Biochemist: A lone tryptophan sits in a strand of this site, on the TF-B3 domain-containing protein from Nyssa sinensis. Our binder is an antibody Fv, with heavy chain (HC) and light chain (LC) each numbered sequentially.

The target: MNGRELSFKKKLSSTDVNRNLEIPRSRARHLPAGNQTMRVLEQNGRPWLLKCSRRRGGRRYLTDQWRDFVRTVTPRKGDILRFYYSAADVFRLDPLAL

The starting Fv: VH: EVQLQESGPSLVKPSQTLSLTCSVTGDVPKYDVWSWIRKFPGNKLEYMGYIESSGRAYYHPSLKSRISITRDTSKNQHYLQLSSVTTEDTATYYCANSSLEYWGEGTLVTVSA VL: DIVLTQSPATLSVTPGDSVSLSCRASQSVHRYLHWYQQKSHESPRLLIKYVNKSVSGIPSRFSGSGSGTDFTLSINSVETEDFGMYFCQQSYSSPSTFGGGTKLEIK

This is the structural model for those sequences.
């Protein structure tokens, strides 16, 4: 996995955990155009289909399977997620750390 | 749900290349990821690697010099090639989806002179 | 590689007993720990995913617990069809790895 390009990282807020993941306003690289799906792969290749939804003011959120991810993996406020670009609409997600 | 089936030779000679096919049927996901796993005599399981929808494959480091996983999306098939086999590669080979929820029936491959 | 150590290697029980199988990881795998059953001449069958999440079609007598490095698969009131091998698997770190297994057999 060496040489992968970080798209963005997110330190989870309470709102991210309870609602949708807000993508940081800082420049994130390679995000799809609004309302397109990102294929986010875990280390073992399991895909999470996260829609990159654009809202008023250019704010972007990950929706769709984000709620399923939270219920399954149980991330907490303060956890850091790192999303790496792999190919067109394909991203890799580092596993959560304690 | 999906169904997976391995096919290929059951006997391979040392130094040859083991080649297996996994055929996938049923509700095949548009963005599929497919894995290969093997079970050695003595019940040891080894995750060999996987291939994602982009065609990029990821391999167990101990196998990286000898393994190739490829796919043909039009046929819903993916393939395992393991070169330079030895008797230590004798195992039952499975294909599975990324979450290892759906497994093929497995195929025993014996490496013997 | 993350090593998963399963204990005991063999567990002999009478149908109706409740049992617990242990899986210990050499380093934290957070919640990326899954359990499989494999009966003779069958493919592995996913029982529990992400420590304690149910899988469709799996009897409720199977449950999981733990976090980090210590995980348990529990079978409440073992049935005759439950005998076979049980494996844990981590999907936290590459390469993904399996435990050595616990054989559940009739006493």
């Amino acid at each position: 996995m060496n040489g992968r390009e970080l798209s963005f990282k997110k330190k989870l807020s309470s709102t991210d955990v309870n609602r949708n993941l807000e993508i940081p306003r800082s420049r994130a690289r390679h995000l799809p155009a609004g309302n397109q799906t990102m294929r986010v792969l875990e280390q073992n290749g399991r895909p999470w289909l996260l829609k990159c939804s654009r809202r008023r003011g250019g704010r972007r959120y990950l929706t769709d399977q984000w709620r399923d991810f939270v219920r399954t993996v149980t991330p907490r406020k303060g956890d850091i997620l790192r999303f790496y670009y792999s190919a067109a609409d394909v991203f890799r997600l580092d596993p959560l750390a304690l | 749900e999906v169904q997976l089936q391995e096919s290929g030779p059951s006997l391979v000679k040392p130094s040859q290349t083991l080649s297996l096919t996994c055929s996938v049927t049923g509700d095949v996901p548009k963005y599929d990821v497919w894995s290969w796993i093997r079970k050695f005599p003595g019940n040891k399981l080894e995750y060999m690697g996987y291939i994602e929808s982009s065609g990029r494959a990821y391999y167990h480091p101990s196998l990286k010099s000898r393994i190739s996983i490829t796919r043909d999306t039009s046929k819903n098939q993916h393939y395992l090639q393991l070169s330079s086999v030895t008797t230590e590669d004798t195992a039952t080979y499975y294909c599975a989806n990324s979450s290892l929820e759906y497994w093929g029936e497995g195929t025993l491959v014996t490496v013997s002179a | 590689d993350i090593v998963l150590t399963q204990s005991p290697a063999t567990l002999s029980v009478t149908p109706g007993d409740s049992v617990s199988l242990s899986c210990r990881a050499s380093q934290s795998v957070h919640r990326y720990l899954h359990w499989y059953q494999q009966k003779s001449h069958e493919s592995p069958r996913l029982l529990i995913k992400y420590v304690n999440k149910s899988v469709s079609g799996i009897p409720s007598r199977f449950s999981g617990s733990g976090s980090g490095t210590d995980f348990t698969l529990s079978i409440n009131s073992v049935e005759t069809e439950d005998f076979g091998m049980y494996f844990c698997q981590q999907s936290y770190s590459s390469p993904s790895t399996f435990g050595g297994g616990t054989k559940l057999e009739i006493k």

What is our evidence?

Structural biologist: Every structure and binding outcome here is computed, not measured. In the starting model, the HC lies against target R39, L41, G45 and R92, while the LC reaches target E42, T72, V73 and P95.

Biochemist: What do HC S54→A, LC S28→G and LC Y32→N do together?

Structural biologist: Predicted affinity falls. In CDR-L1, Y32 rests against target V73 and P95, whereas asparagine only grazes target E42. Neither serine has a steady contact to lose, so the missing ring is the likeliest cause, though it isn't isolated.

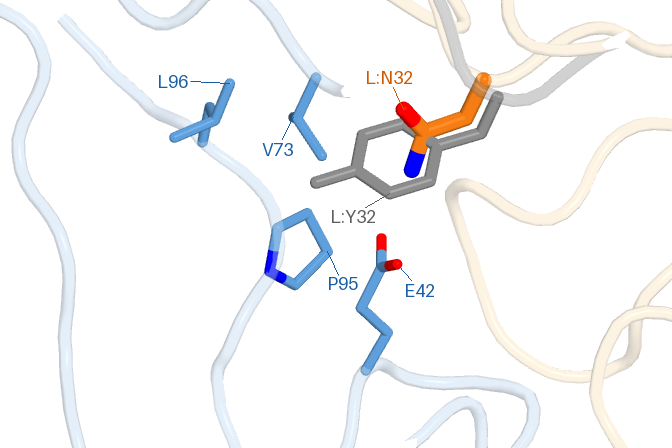
LC Y32→N beside target E42, V73 and P95, with the old side chain gray, the new orange and target residues blue. Only one of the repeated predictions is pictured each time, with dashes for its possible hydrogen bonds; some don't hold up in repeat predictions, and the text doesn't count them.

Biochemist: And LC Y50→F with LC S96→Y?

Structural biologist: This mutant scores far below the start, with no reliable placement on the target. Y50, in CDR-L2, hydrogen-bonds to target E42 and R46, which phenylalanine's side chain cannot do. But a bulky ring at LC 96, previously without steady contact, could also be responsible.

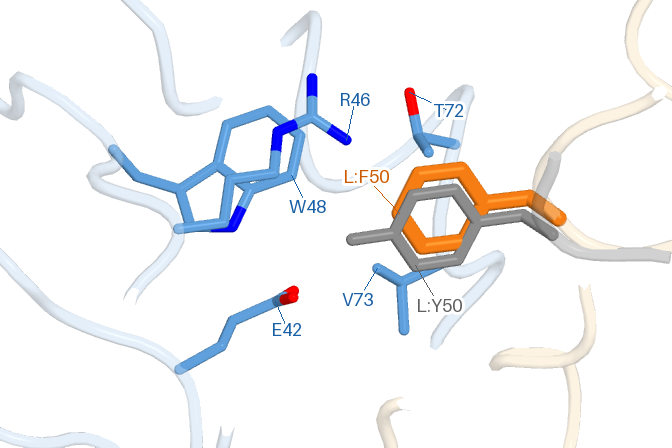
LC Y50→F laid onto the earlier pose, near target E42, R46 and T72.

Biochemist: What about HC Y58→T, LC R31→V and LC Y50→H?

Structural biologist: Predicted binding is sharply reduced, and the docking becomes uncertain. The original residues all touch the target: HC Y58 at R92, LC R31 at T74, and LC Y50 around E42. We can't apportion blame.

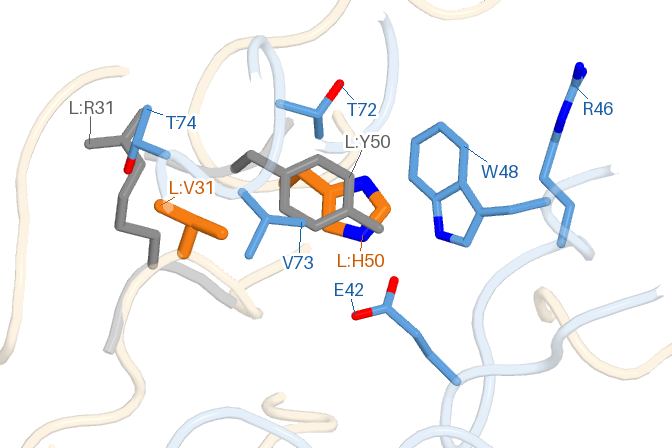
LC Y50→H and R31→V with target E42, R46 and T74.

Biochemist: HC S53→R with LC Y92→F?

Structural biologist: Predicted binding is essentially unchanged. In CDR-L3, phenylalanine stays against target P95 and adds A97, but loses the hydrogen bond to the L96 backbone. HC R53 approaches the like-charged target R39, while HC D32 gains a salt bridge to that arginine. These effects may cancel.

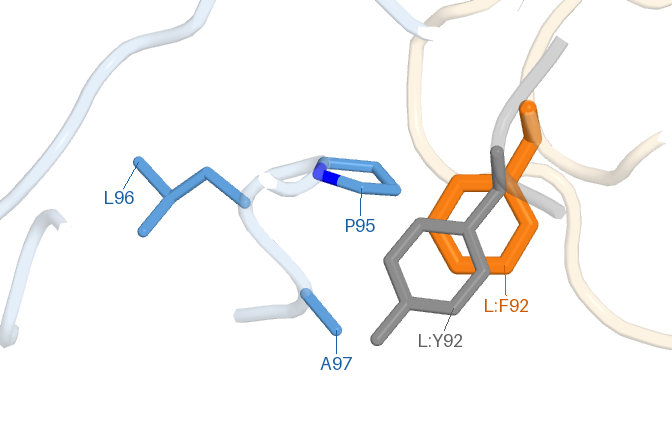
LC Y92→F beside target P95, L96 and A97.

Biochemist: How do LC Y32→V and LC S96→T fare?

Structural biologist: Predicted affinity drops steeply, and no dependable complex emerges. Valine is hydrophobic but probably too short to span target V73 and P95 as the ring does, although the threonine may contribute.

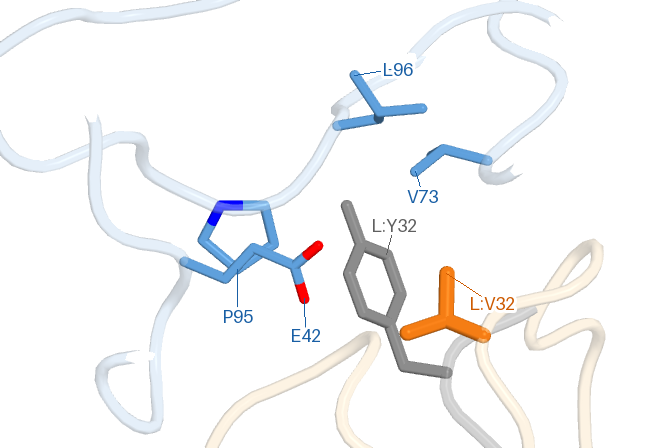
LC Y32→V near target V73 and P95.

Biochemist: And HC S98→I, LC Y32→K and LC S94→Y?

Structural biologist: The mutant scores far below the start, again without a trustworthy pose. Lysine brings charge to the nonpolar patch of target V73 and P95. Both serines only brush the target's Q43–P47 stretch, so larger replacements might also crowd it.

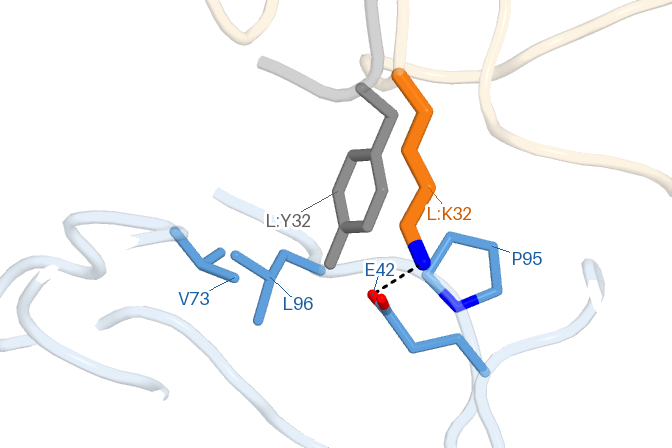
LC Y32→K with target E42, V73 and P95.

Biochemist: What does HC Y58→I do alone?

Structural biologist: Predicted affinity stays about level. This CDR-H2 tyrosine lies against target R92, while isoleucine merely skims target M1. The ring seems dispensable in this background.

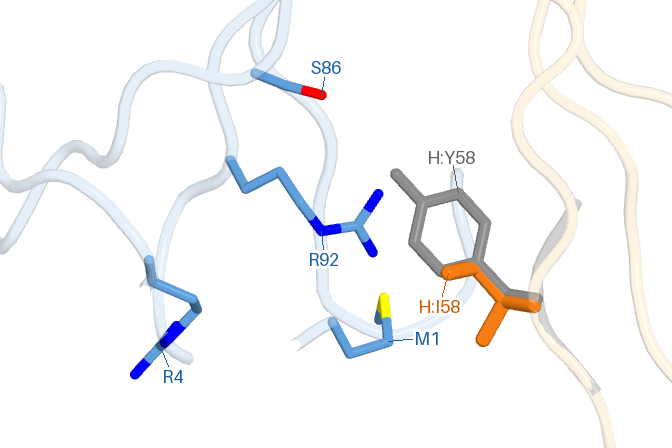
HC Y58→I near target M1 and R92.

Biochemist: And LC Y50→H alone?

Structural biologist: Predicted affinity decreases greatly. Tyrosine hydrogen-bonds to target E42 and R46 and leans on T72 and V73; with histidine, the model finds no convincing pose. The shorter ring presumably cannot do both jobs.

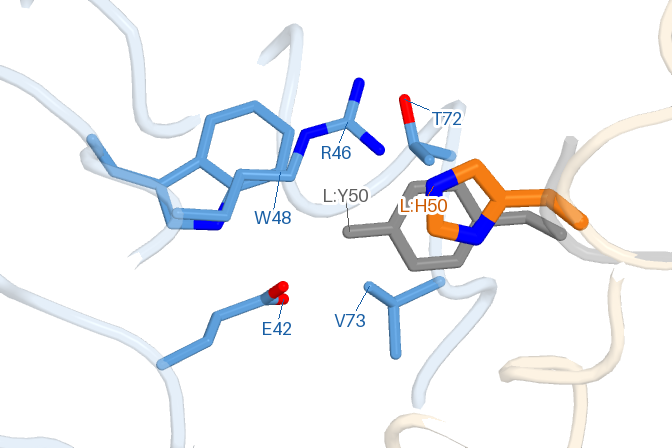
LC Y50→H among target E42, R46, T72 and V73.

Biochemist: What happens with HC L100→Y?

Structural biologist: Predicted binding is improved, making this the running best. The CDR-H3 leucine has no steady contact, but tyrosine lies against target N44 and hydrogen-bonds to its backbone. Framework HC Y47 now does likewise, though LC R31 loses its bond to target T74. An exposed loop backbone plausibly suits a long side chain with a polar tip.

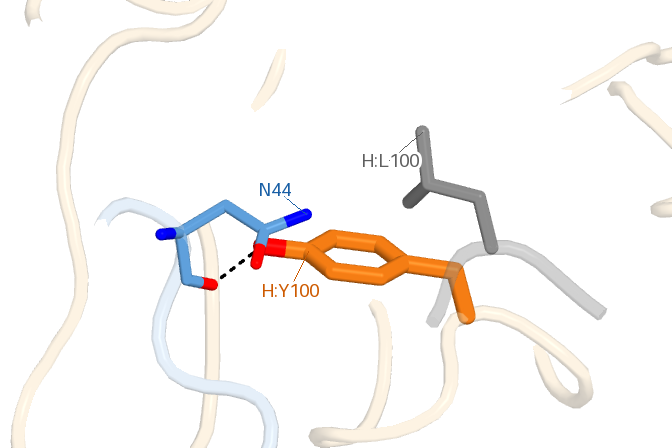
HC L100→Y beside target N44.

Biochemist: From there, HC S54→H with LC R31→Q?

Structural biologist: Predicted affinity rises, and both substitutions carry forward. In CDR-H2, histidine settles against target A87 and A88, a loop serine only grazes. Glutamine keeps arginine's contact with target V73 but gives up T74 and a bond to the T72 backbone. Better loop coverage may explain the gain, but neither change is tested alone.

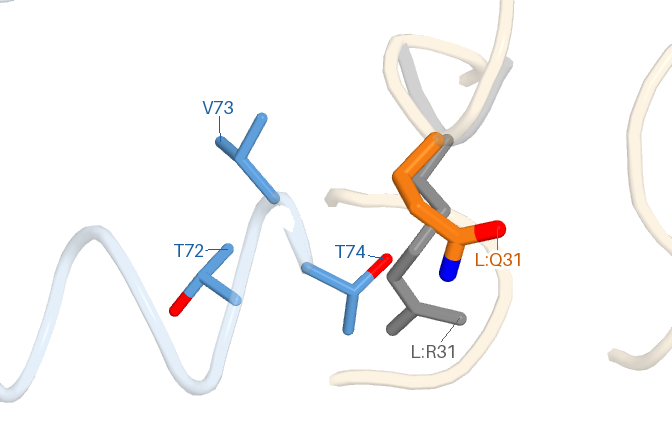
LC R31→Q with target T72, V73 and T74.

Biochemist: What about HC S53→I, S98→N and Y100→F?

Structural biologist: This scores far below the running best. HC 53 and 98 keep similar contacts. Phenylalanine still touches target N44 but lacks the hydroxyl to bond with its backbone. That is a plausible culprit, although HC Y47 also loses packing against N44, and HC E52 loses its bond to target S86.

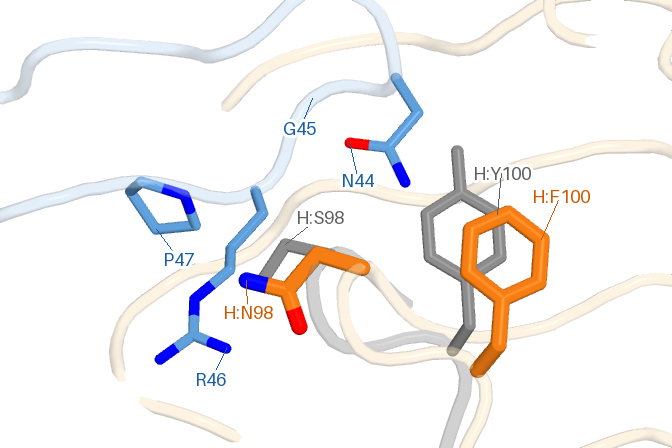
HC S98→N and Y100→F along target N44 to P47.

Biochemist: How does LC Y50→H fare in this background?

Structural biologist: Predicted binding is greatly reduced. Tyrosine here bonds to target E42 and nestles against W48, the site's tryptophan, and T72. Histidine loses these and touches V73 instead.

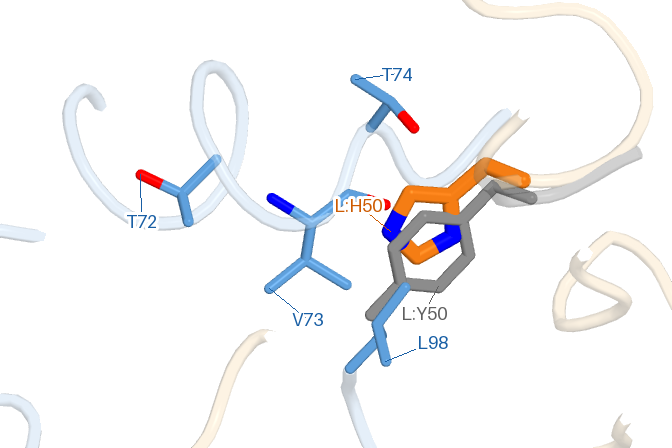
LC Y50→H near target T72 and V73, with the old binder laid onto the new pose.

Biochemist: And LC H30→R?

Structural biologist: Predicted affinity hardly moves. The CDR-L1 histidine has no steady partner, while arginine forms a salt bridge with target D79, bonds to the T74 backbone and touches L96. The contacts don't explain the flat result, and the substitution isn't kept.

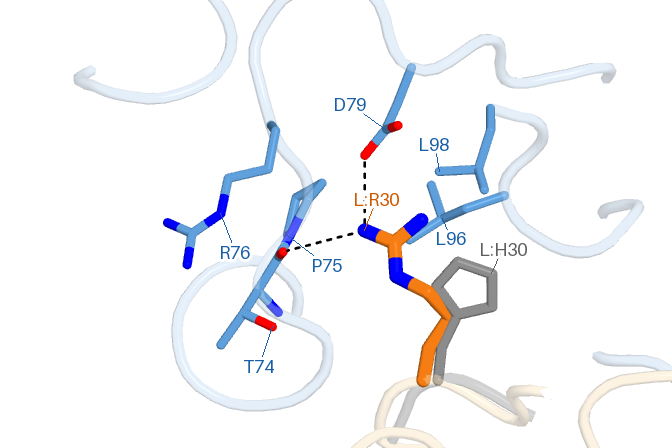
LC H30→R with target T74, D79 and L96.

Biochemist: What if LC H30→R comes with HC V33→P and HC S99→T?

Structural biologist: Predicted affinity increases, giving a new running best. Threonine, in CDR-H3, gains a hydrogen bond through its backbone to target R46. Proline, in CDR-H1, keeps valine's contact with target L41 but not G45. Arginine again pairs with target D79, despite the like-charged R76 nearby. Since it makes no clear difference alone, the HC changes probably matter, perhaps by shaping their loops.

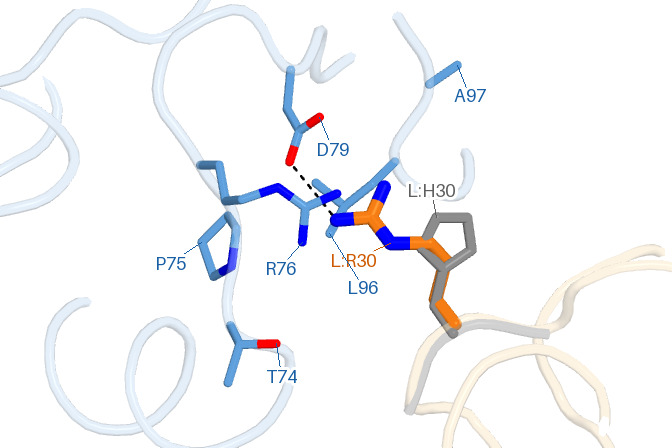
LC H30→R near target R76, D79 and L96.

Biochemist: Then HC A57→T with LC Y50→H?

Structural biologist: The mutant scores below the running best. Histidine now keeps the bond to target E42 and contact with W48 and T72, but loses V73. HC 57 only skims the target's N-terminus either way, while neighbouring HC Y58 loses its bond to target S86. Histidine's shorter reach is again a reasonable suspect.

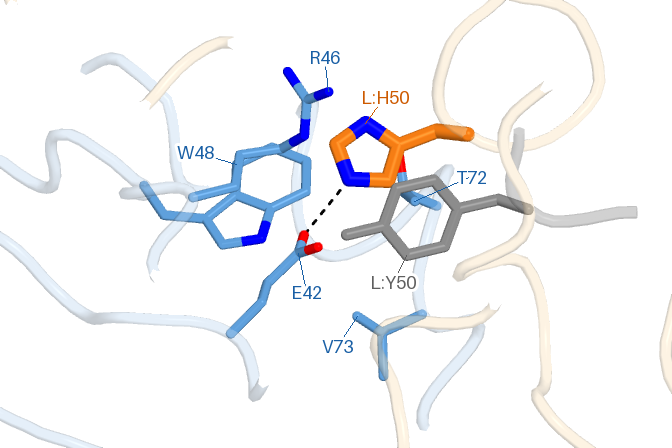
LC Y50→H among target E42, W48, T72 and V73.

Biochemist: And HC S53→F with LC Y92→F?

Structural biologist: Predicted binding is about the same, so neither is kept. HC F53 finds no steady partner, where serine brushes target V90. LC F92 retains target P95 without the L96 backbone bond, and HC H54 gains a bond to target D89. The hydroxyl at LC 92 again looks optional.

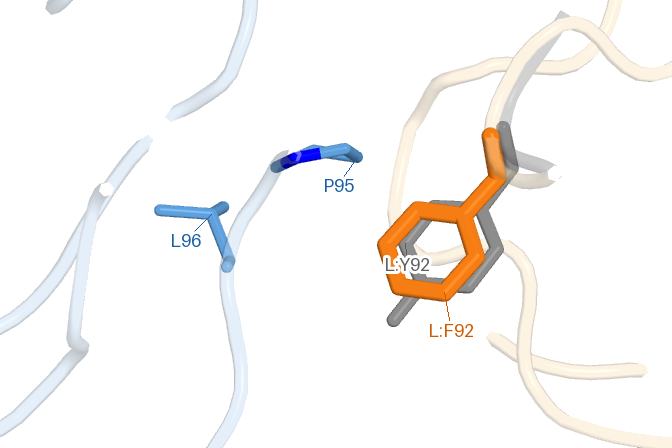
LC Y92→F beside target P95 and L96.

Biochemist: Which design comes out best overall?

Structural biologist: The one carrying HC V33→P, S54→H, S99→T and L100→Y with LC H30→R and R31→Q. It scores far above the start, with a confidently predicted interface.

Its sequence: VH: EVQLQESGPSLVKPSQTLSLTCSVTGDVPKYDPWSWIRKFPGNKLEYMGYIESHGRAYYHPSLKSRISITRDTSKNQHYLQLSSVTTEDTATYYCANSTYEYWGEGTLVTVSA VL: DIVLTQSPATLSVTPGDSVSLSCRASQSVRQYLHWYQQKSHESPRLLIKYVNKSVSGIPSRFSGSGSGTDFTLSINSVETEDFGMYFCQQSYSSPSTFGGGTKLEIK

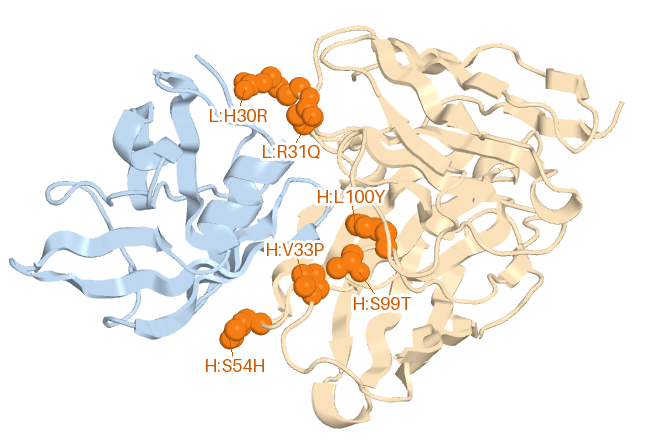
The final complex, target pale blue and binder pale orange, with side chains that differ from the start as orange spheres.

Biochemist: So what does this target want?

Structural biologist: The predictions favor tyrosines that combine packing with hydrogen bonding: LC Y50 against target E42, W48, T72 and V73, and HC Y100 at target N44, supported by HC Y47. They also favor keeping the ring of LC Y32 over target V73, though it is only ever replaced alongside other changes.

Around that core, the favored combinations include HC H54 against target A87 and A88, LC Q31 at V73, HC P33 at L41 and HC T99 at R46. LC 92 accepts tyrosine or phenylalanine against target P95.

Avoid histidine at LC 50, and be wary of removing the hydroxyl there or at HC 100, or the ring at LC 32. A new salt bridge alone, like that from LC R30 to target D79, need not raise predicted affinity.